Designing a minibinder against a Bacillales N-acetylmuramoyl-L-alanine amidase

The target was N-acetylmuramoyl-L-alanine amidase from Bacillales, possibly a single domain of it: MAVITGPLLNMMKGENTGGVMMAVVKASSADVDLMARLLRAEAEGEGKQGMLLVGNVGINRVRANCSDFKGLRTIRQMVFQPHAFEAVTHGYFYQRPRESERRLARRNINGERFWPAKFSLWYFKPPGNCPQTWYGQPFVARFRSHCFYQPTGETCENVYNTF

The starting binder was: NEKEKFKKDLDELIETVEKWLKNPPTQDDEIDLYEQFALVIIAILEYFEGDEERAKKLLELAKAFFEKDSPEDKIDILEKVKKVVD

Every statement about binding is a prediction from a modeled interface, with structures and outcomes alike computed rather than measured.

The first variant, p.Glu30Met, was predicted to bind better than the starting binder. Position 30 lies in the binder's second helix, and both side chains rested against the target's Pro82. A proline ring offers a carboxylate no hydrogen bond donor, so the flexible, nonpolar methionine was probably the more suitable neighbor. This variant became the working design.

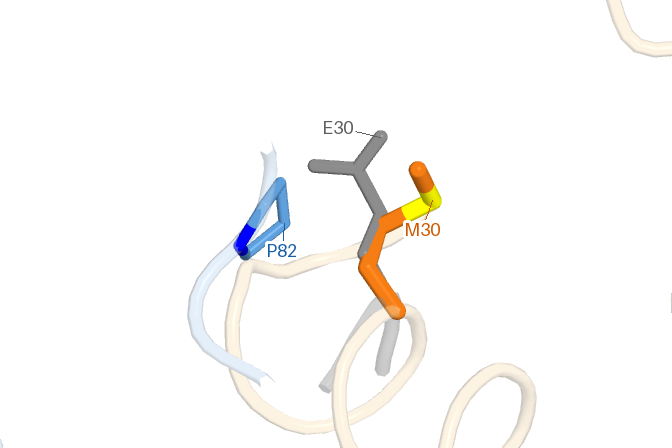
The p.Glu30Met replacement beside Pro82, with the old side chain in gray, the new one in orange and the target in blue. In every panel, a dashed line is a polar contact in that particular model; the text goes by what most predictions agree on, which may be fewer bonds.

Combining p.Glu35Gly and p.Ile42Tyr in helix 2 was predicted to destabilize the complex severely. Glu35 had formed a salt bridge with the target's Arg76 and lain against Phe80, while Ile42 had touched the target's Tyr94. The variant could not be placed reliably on the target. Glycine removes the charge and tends to weaken helices, and tyrosine may have been too bulky, but either could have been responsible. Both were discarded.

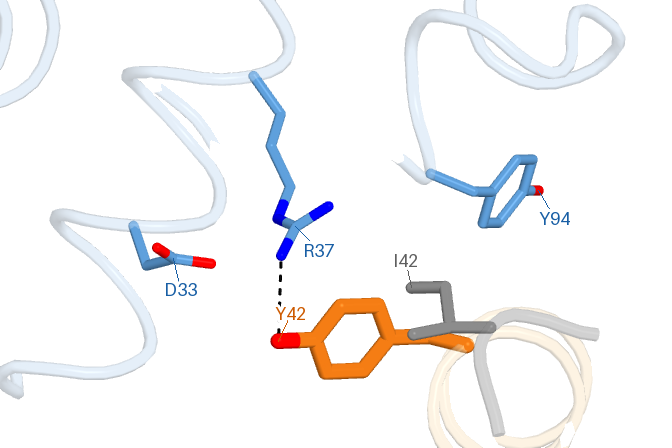
The p.Ile42Tyr replacement with the target's Asp33, Arg37 and Tyr94.

With p.Ile31Met, also in helix 2, the binder was predicted to bind worse. Isoleucine had fitted against the target's Gln77, Phe80 and Gln81. Methionine kept both glutamines and reached Leu72 but lost Phe80, and the binder's Met30 came away from Pro82. A new salt bridge between the binder's Glu46 and the target's Arg37 did not compensate. The compact, branched shape seemed to suit this spot, and Ile31 stayed.

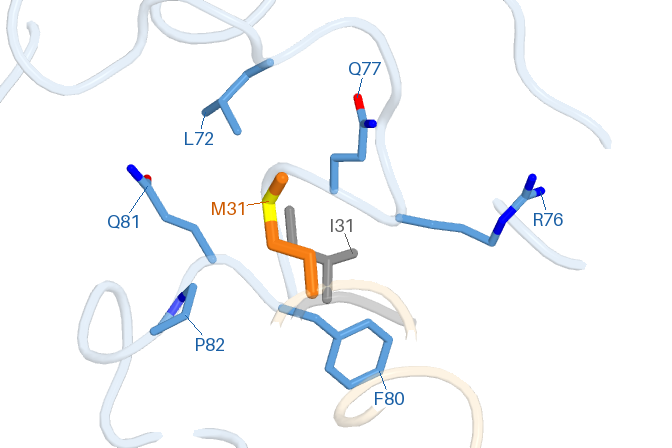
The p.Ile31Met replacement among the target's Leu72, Arg76, Gln77, Phe80, Gln81 and Pro82.

The pair p.Tyr34Thr and p.Asp69Ala was predicted to be very harmful. Tyr34, in helix 2, had covered the target's Phe80 and Pro82, and Asp69, in a binder loop, had hydrogen bonded to His83. No dependable binding arrangement emerged for the variant. Losing the ring, the hydrogen bond or both could account for that, and neither replacement was kept.

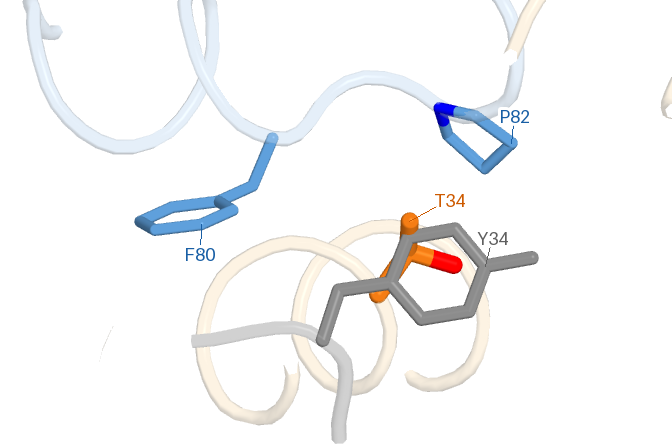
The p.Tyr34Thr replacement near the target's Phe80 and Pro82, with the variant overlaid on the earlier design's pose.

Next came p.Glu49Lys, a charge reversal in a binder loop, which was predicted to bind much worse. Neither glutamate nor lysine made any lasting contact with the target, so the contacts did not explain the result. The working design retained Glu49.

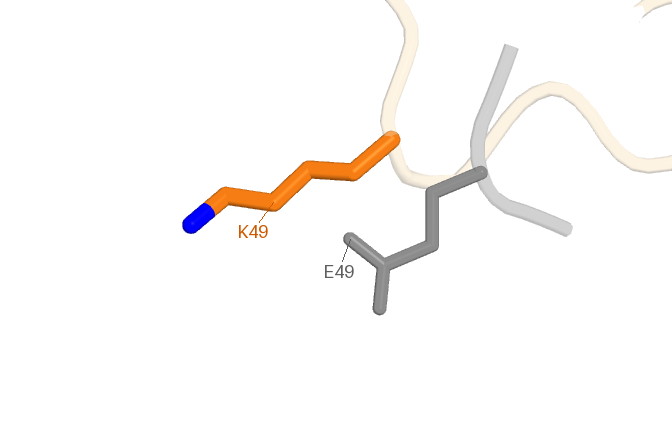
The p.Glu49Lys replacement, with no target residue close enough to be drawn.

Together, p.Ile31Gln and p.Ala38Val in helix 2 were predicted to destabilize the complex greatly. Gln31 hydrogen bonded to the backbone of the target's Gln77 and still touched Phe80, but let go of Gln81. Val38 extended alanine's contact with Phe80 to Phe93 and Tyr94, and the binder's Ala62 also met Tyr94. However, three binder–target pairings disappeared: Met30 with Pro82, Lys63 with Thr89, and Asp69 with His83. The local gains may have come at the price of shifting the whole binder, and the pair was dropped.

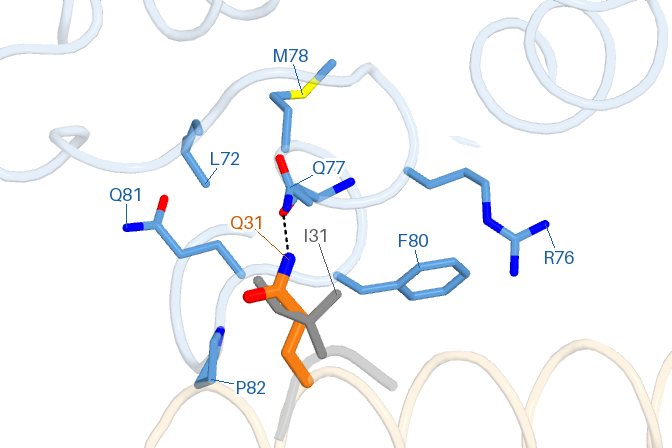
The p.Ile31Gln replacement with the target's Leu72, Arg76, Gln77, Met78, Phe80, Gln81 and Pro82.

On its own, p.Asp69Leu was predicted to bind far worse. Leucine is close to aspartate in size, but its side chain cannot hydrogen bond to the target's His83, and the model found no convincing pose. This suggested that the loop needed its polar contact, and that losing Asp69 might have been enough to explain the earlier result with alanine there. Aspartate remained.

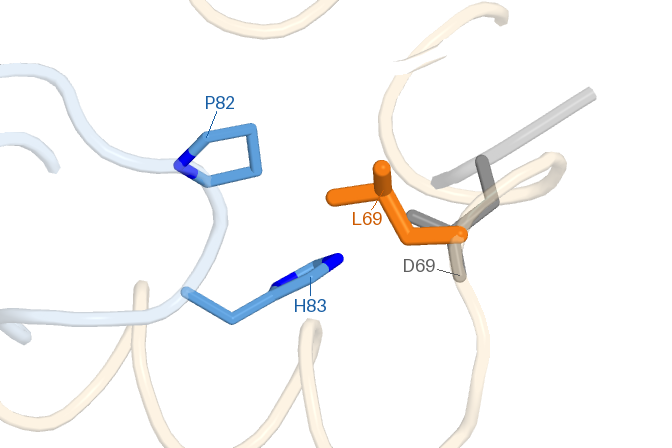
The p.Asp69Leu replacement near the target's Pro82 and His83, with the variant overlaid on the earlier design's pose.

A variant carrying p.Asp28Gln and p.Glu35Asp in helix 2, plus p.Phe66Arg in helix 3, was predicted to be strongly harmful. Gln28 hydrogen bonded to the target's Gln77, which aspartate had only grazed, and Asp35 preserved the salt bridge to Arg76. Arg66 touched the target's Thr89 as well as phenylalanine's partner, Val88. Although the binder's Ala62 gained Tyr94, its Met30 and Tyr34 both lost Pro82, and Lys63 lost Thr89. A shorter acid or a charge beside valine could have disturbed the fit. None of the three was adopted.

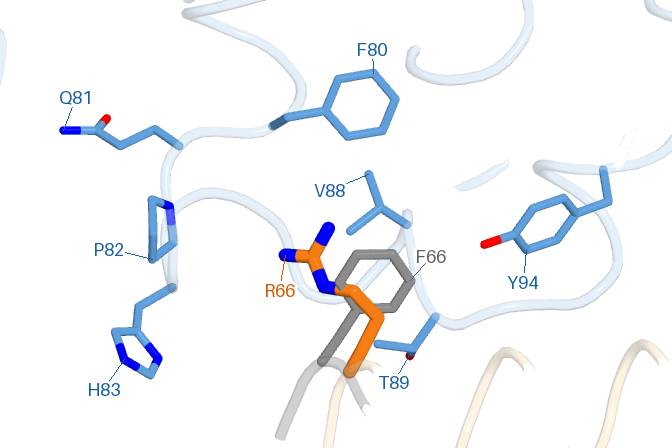
The p.Phe66Arg replacement with the target's Phe80, Gln81, Pro82, His83, Val88, Thr89 and Tyr94.

The single replacement p.Gln27His, in helix 2, was predicted to weaken binding. In the working design, glutamine had hydrogen bonded to the target's Gln81. Histidine merely leaned on Gln81 and Pro82, while the binder's Met30 lost its hold on that proline. The stiffer ring may have displaced a useful neighbor, so Gln27 was left in place.

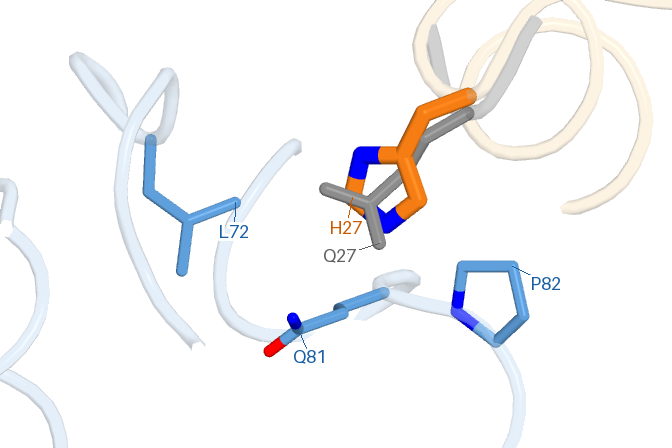
The p.Gln27His replacement near the target's Leu72, Gln81 and Pro82, with the old binder overlaid on the new pose.

Introducing p.Tyr34Asn and p.Glu46Asp into helix 2 was predicted to stabilize the complex. Asn34 gave up tyrosine's contact with the target's Pro82, but stayed against Phe80 and added a hydrogen bond to its backbone. Glu46 had only brushed the target's Arg96, and Asp46 had no persistent partner. The new hydrogen bond was the likelier source of the gain, though the replacements were not tested separately here. Both entered the working design.

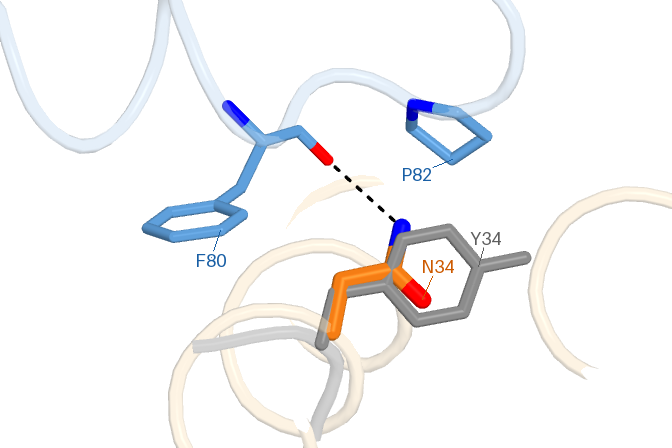
The p.Tyr34Asn replacement beside the target's Phe80 and Pro82.

In helix 3, p.Lys63His with p.Phe66Asn was predicted to bind worse. His63 touched the target's Thr89 as lysine had. Asn66 stayed against Val88 and hydrogen bonded to its backbone, and the binder's Ala62 picked up Tyr94. The contacts alone therefore did not account for the decline, although a small amide may cover valine less well than a phenyl ring does. The working design was unchanged.

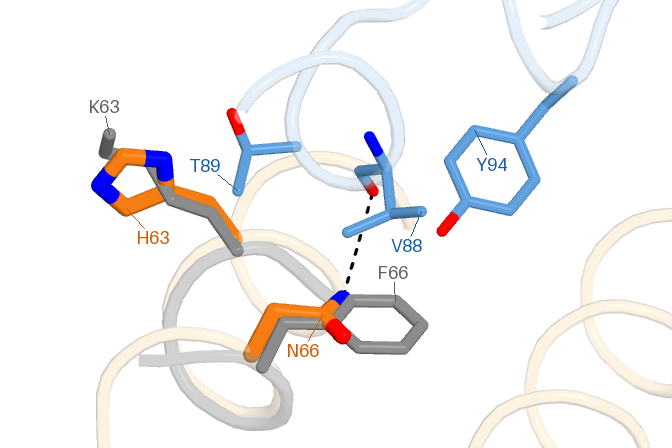
The p.Phe66Asn and p.Lys63His replacements with the target's Val88, Thr89 and Tyr94.

The combination of p.Glu15Ala in helix 1 with p.Asp28Glu and p.Ile42Ala in helix 2 was predicted to be helpful. Position 15 made no regular target contact before or after. The longer Glu28 reached the target's Gln77 for a hydrogen bond. Ala42 scarcely met the target's Tyr94, which isoleucine had pressed against, but the binder's Ala38 now touched that ring. Gln27 lost its hydrogen bond to the target's Gln81. More reach at 28 and less bulk at 42 may have seated the helix better, though no replacement could be credited individually. All three were carried forward.

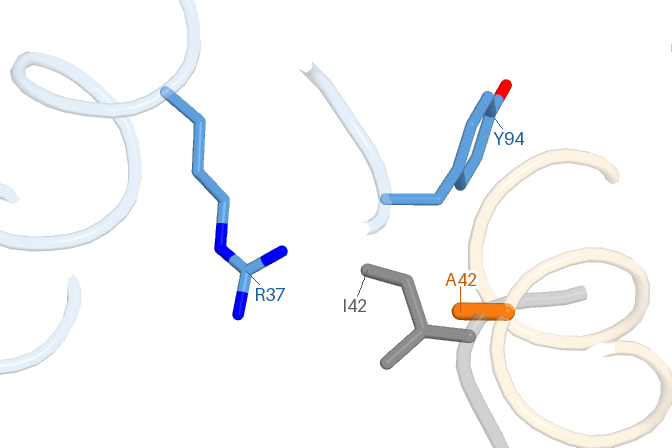
The p.Ile42Ala replacement near the target's Arg37 and Tyr94.

For p.Leu59Tyr, in helix 3, the prediction was worse binding. Both side chains lay against the target's Gly91 and Tyr94, so no lost contact explained it. The larger, more rigid ring, with its polar hydroxyl, perhaps fitted less comfortably against that glycine. Leu59 was retained.

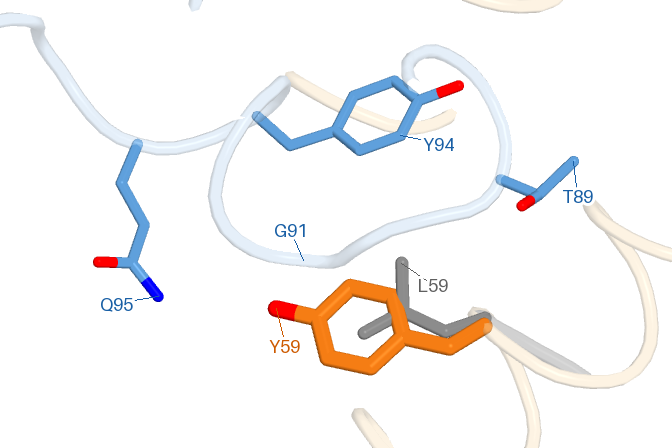
The p.Leu59Tyr replacement with the target's Thr89, Gly91, Tyr94 and Gln95, and the old binder overlaid on the new pose.

The replacements p.Asp46Glu in helix 2 and p.Glu67Lys in helix 3 were together predicted to be harmless, with no clear gain. Neither acid at 46 engaged the target steadily. Glu67 had skimmed the target's His83, and Lys67 only skimmed His83 and Glu86. Both positions appeared peripheral, which fitted the idea that Asn34 had driven the earlier improvement. The working design kept Asp46 and Glu67.

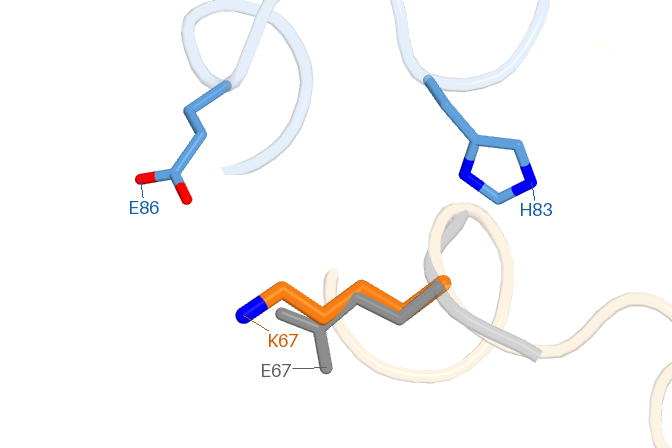
The p.Glu67Lys replacement near the target's His83 and Glu86.

Pairing p.Asn34Asp with p.Leu45Lys, both in helix 2, was predicted to destabilize the complex badly. Asn34 had hydrogen bonded to the backbone of the target's Phe80, and Leu45 had rested on Tyr94. The variant had no well-defined position on the target. Aspartate lacks asparagine's side-chain donor, and lysine brought a charge to a nonpolar contact, so either was a plausible cause. Both were set aside.

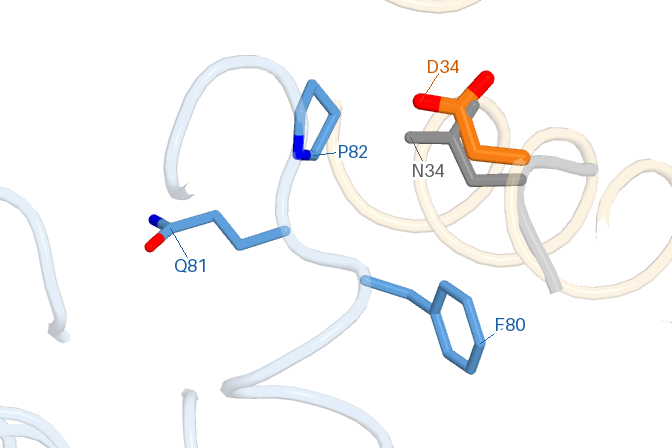
The p.Asn34Asp replacement near the target's Phe80, Gln81 and Pro82, with the variant overlaid on the earlier design's pose.

When p.Asp46Glu, p.Leu59Tyr and p.Glu67Lys were combined, the variant was predicted to bind worse. Glu46 again had no stable partner, and Lys67 was only fleetingly near the target's His83 and Glu86. Tyr59 touched the target's Gly91 but lost leucine's contact with Tyr94. Since the other two replacements had been neutral together and tyrosine unfavorable alone, Tyr59 was the probable cause. This variant was not taken forward.

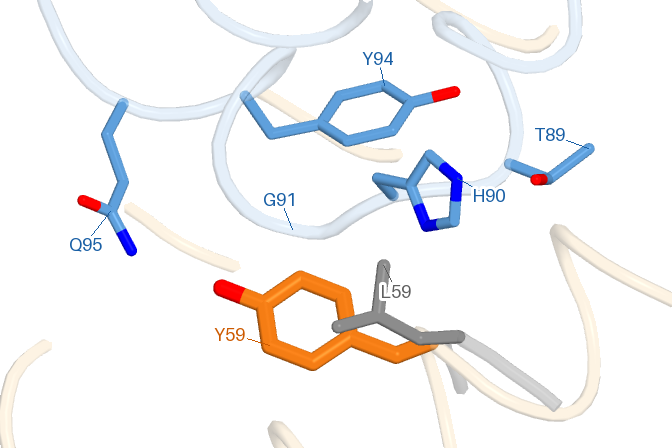
The p.Leu59Tyr replacement with the target's Thr89, His90, Gly91, Tyr94 and Gln95.

The best design overall carried p.Glu15Ala, p.Asp28Glu, p.Glu30Met, p.Tyr34Asn, p.Ile42Ala and p.Glu46Asp. It had a confidently modeled interface and was predicted to bind far better than the starting binder.

Its sequence was: NEKEKFKKDLDELIATVEKWLKNPPTQEDMIDLNEQFALVIAAILDYFEGDEERAKKLLELAKAFFEKDSPEDKIDILEKVKKVVD

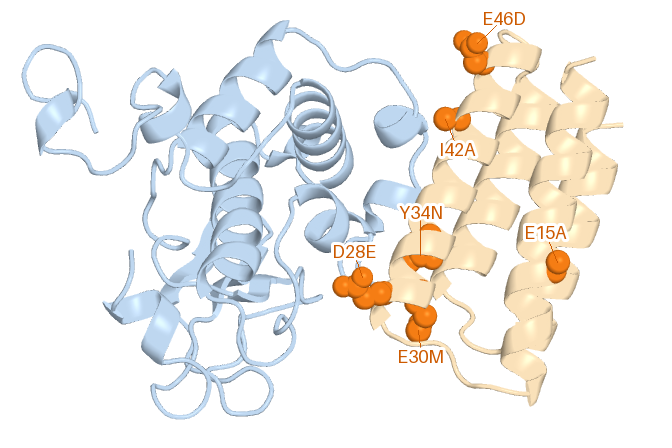
The whole final complex, with the target in pale blue, the binder in pale orange and the side chains that differ from the start as orange spheres.

For this target, the predictions favored nonpolar coverage of Phe80, Pro82, Val88 and Tyr94. On the binder, that meant methionine at 30 against Pro82, branched isoleucine at 31 against Phe80, and phenylalanine at 66 over Val88 and Thr89. Ala38, Ile41, Leu45 and Leu59 surrounded Tyr94, while a small alanine at 42 was accommodated.

The favored polar contacts were the binder's Asp69 with His83, the neutral amide of Asn34 with the Phe80 backbone, and Glu28 with Gln77. In the best model, the binder's Asp32 and Glu35 also formed salt bridges with the target's Arg76, and its Lys63 formed one with Glu86.

The predictions argued against leucine at binder position 69, methionine at 31, histidine at 27, tyrosine at 59 and, for reasons the contacts did not reveal, lysine at 49. Glycine at 35, aspartate at 34, lysine at 45 and polar residues at 66 were also suspect, though tested only alongside other replacements. An added hydrogen bond was not enough by itself, and variants that pulled Met30 off the target's Pro82 were consistently predicted to bind worse.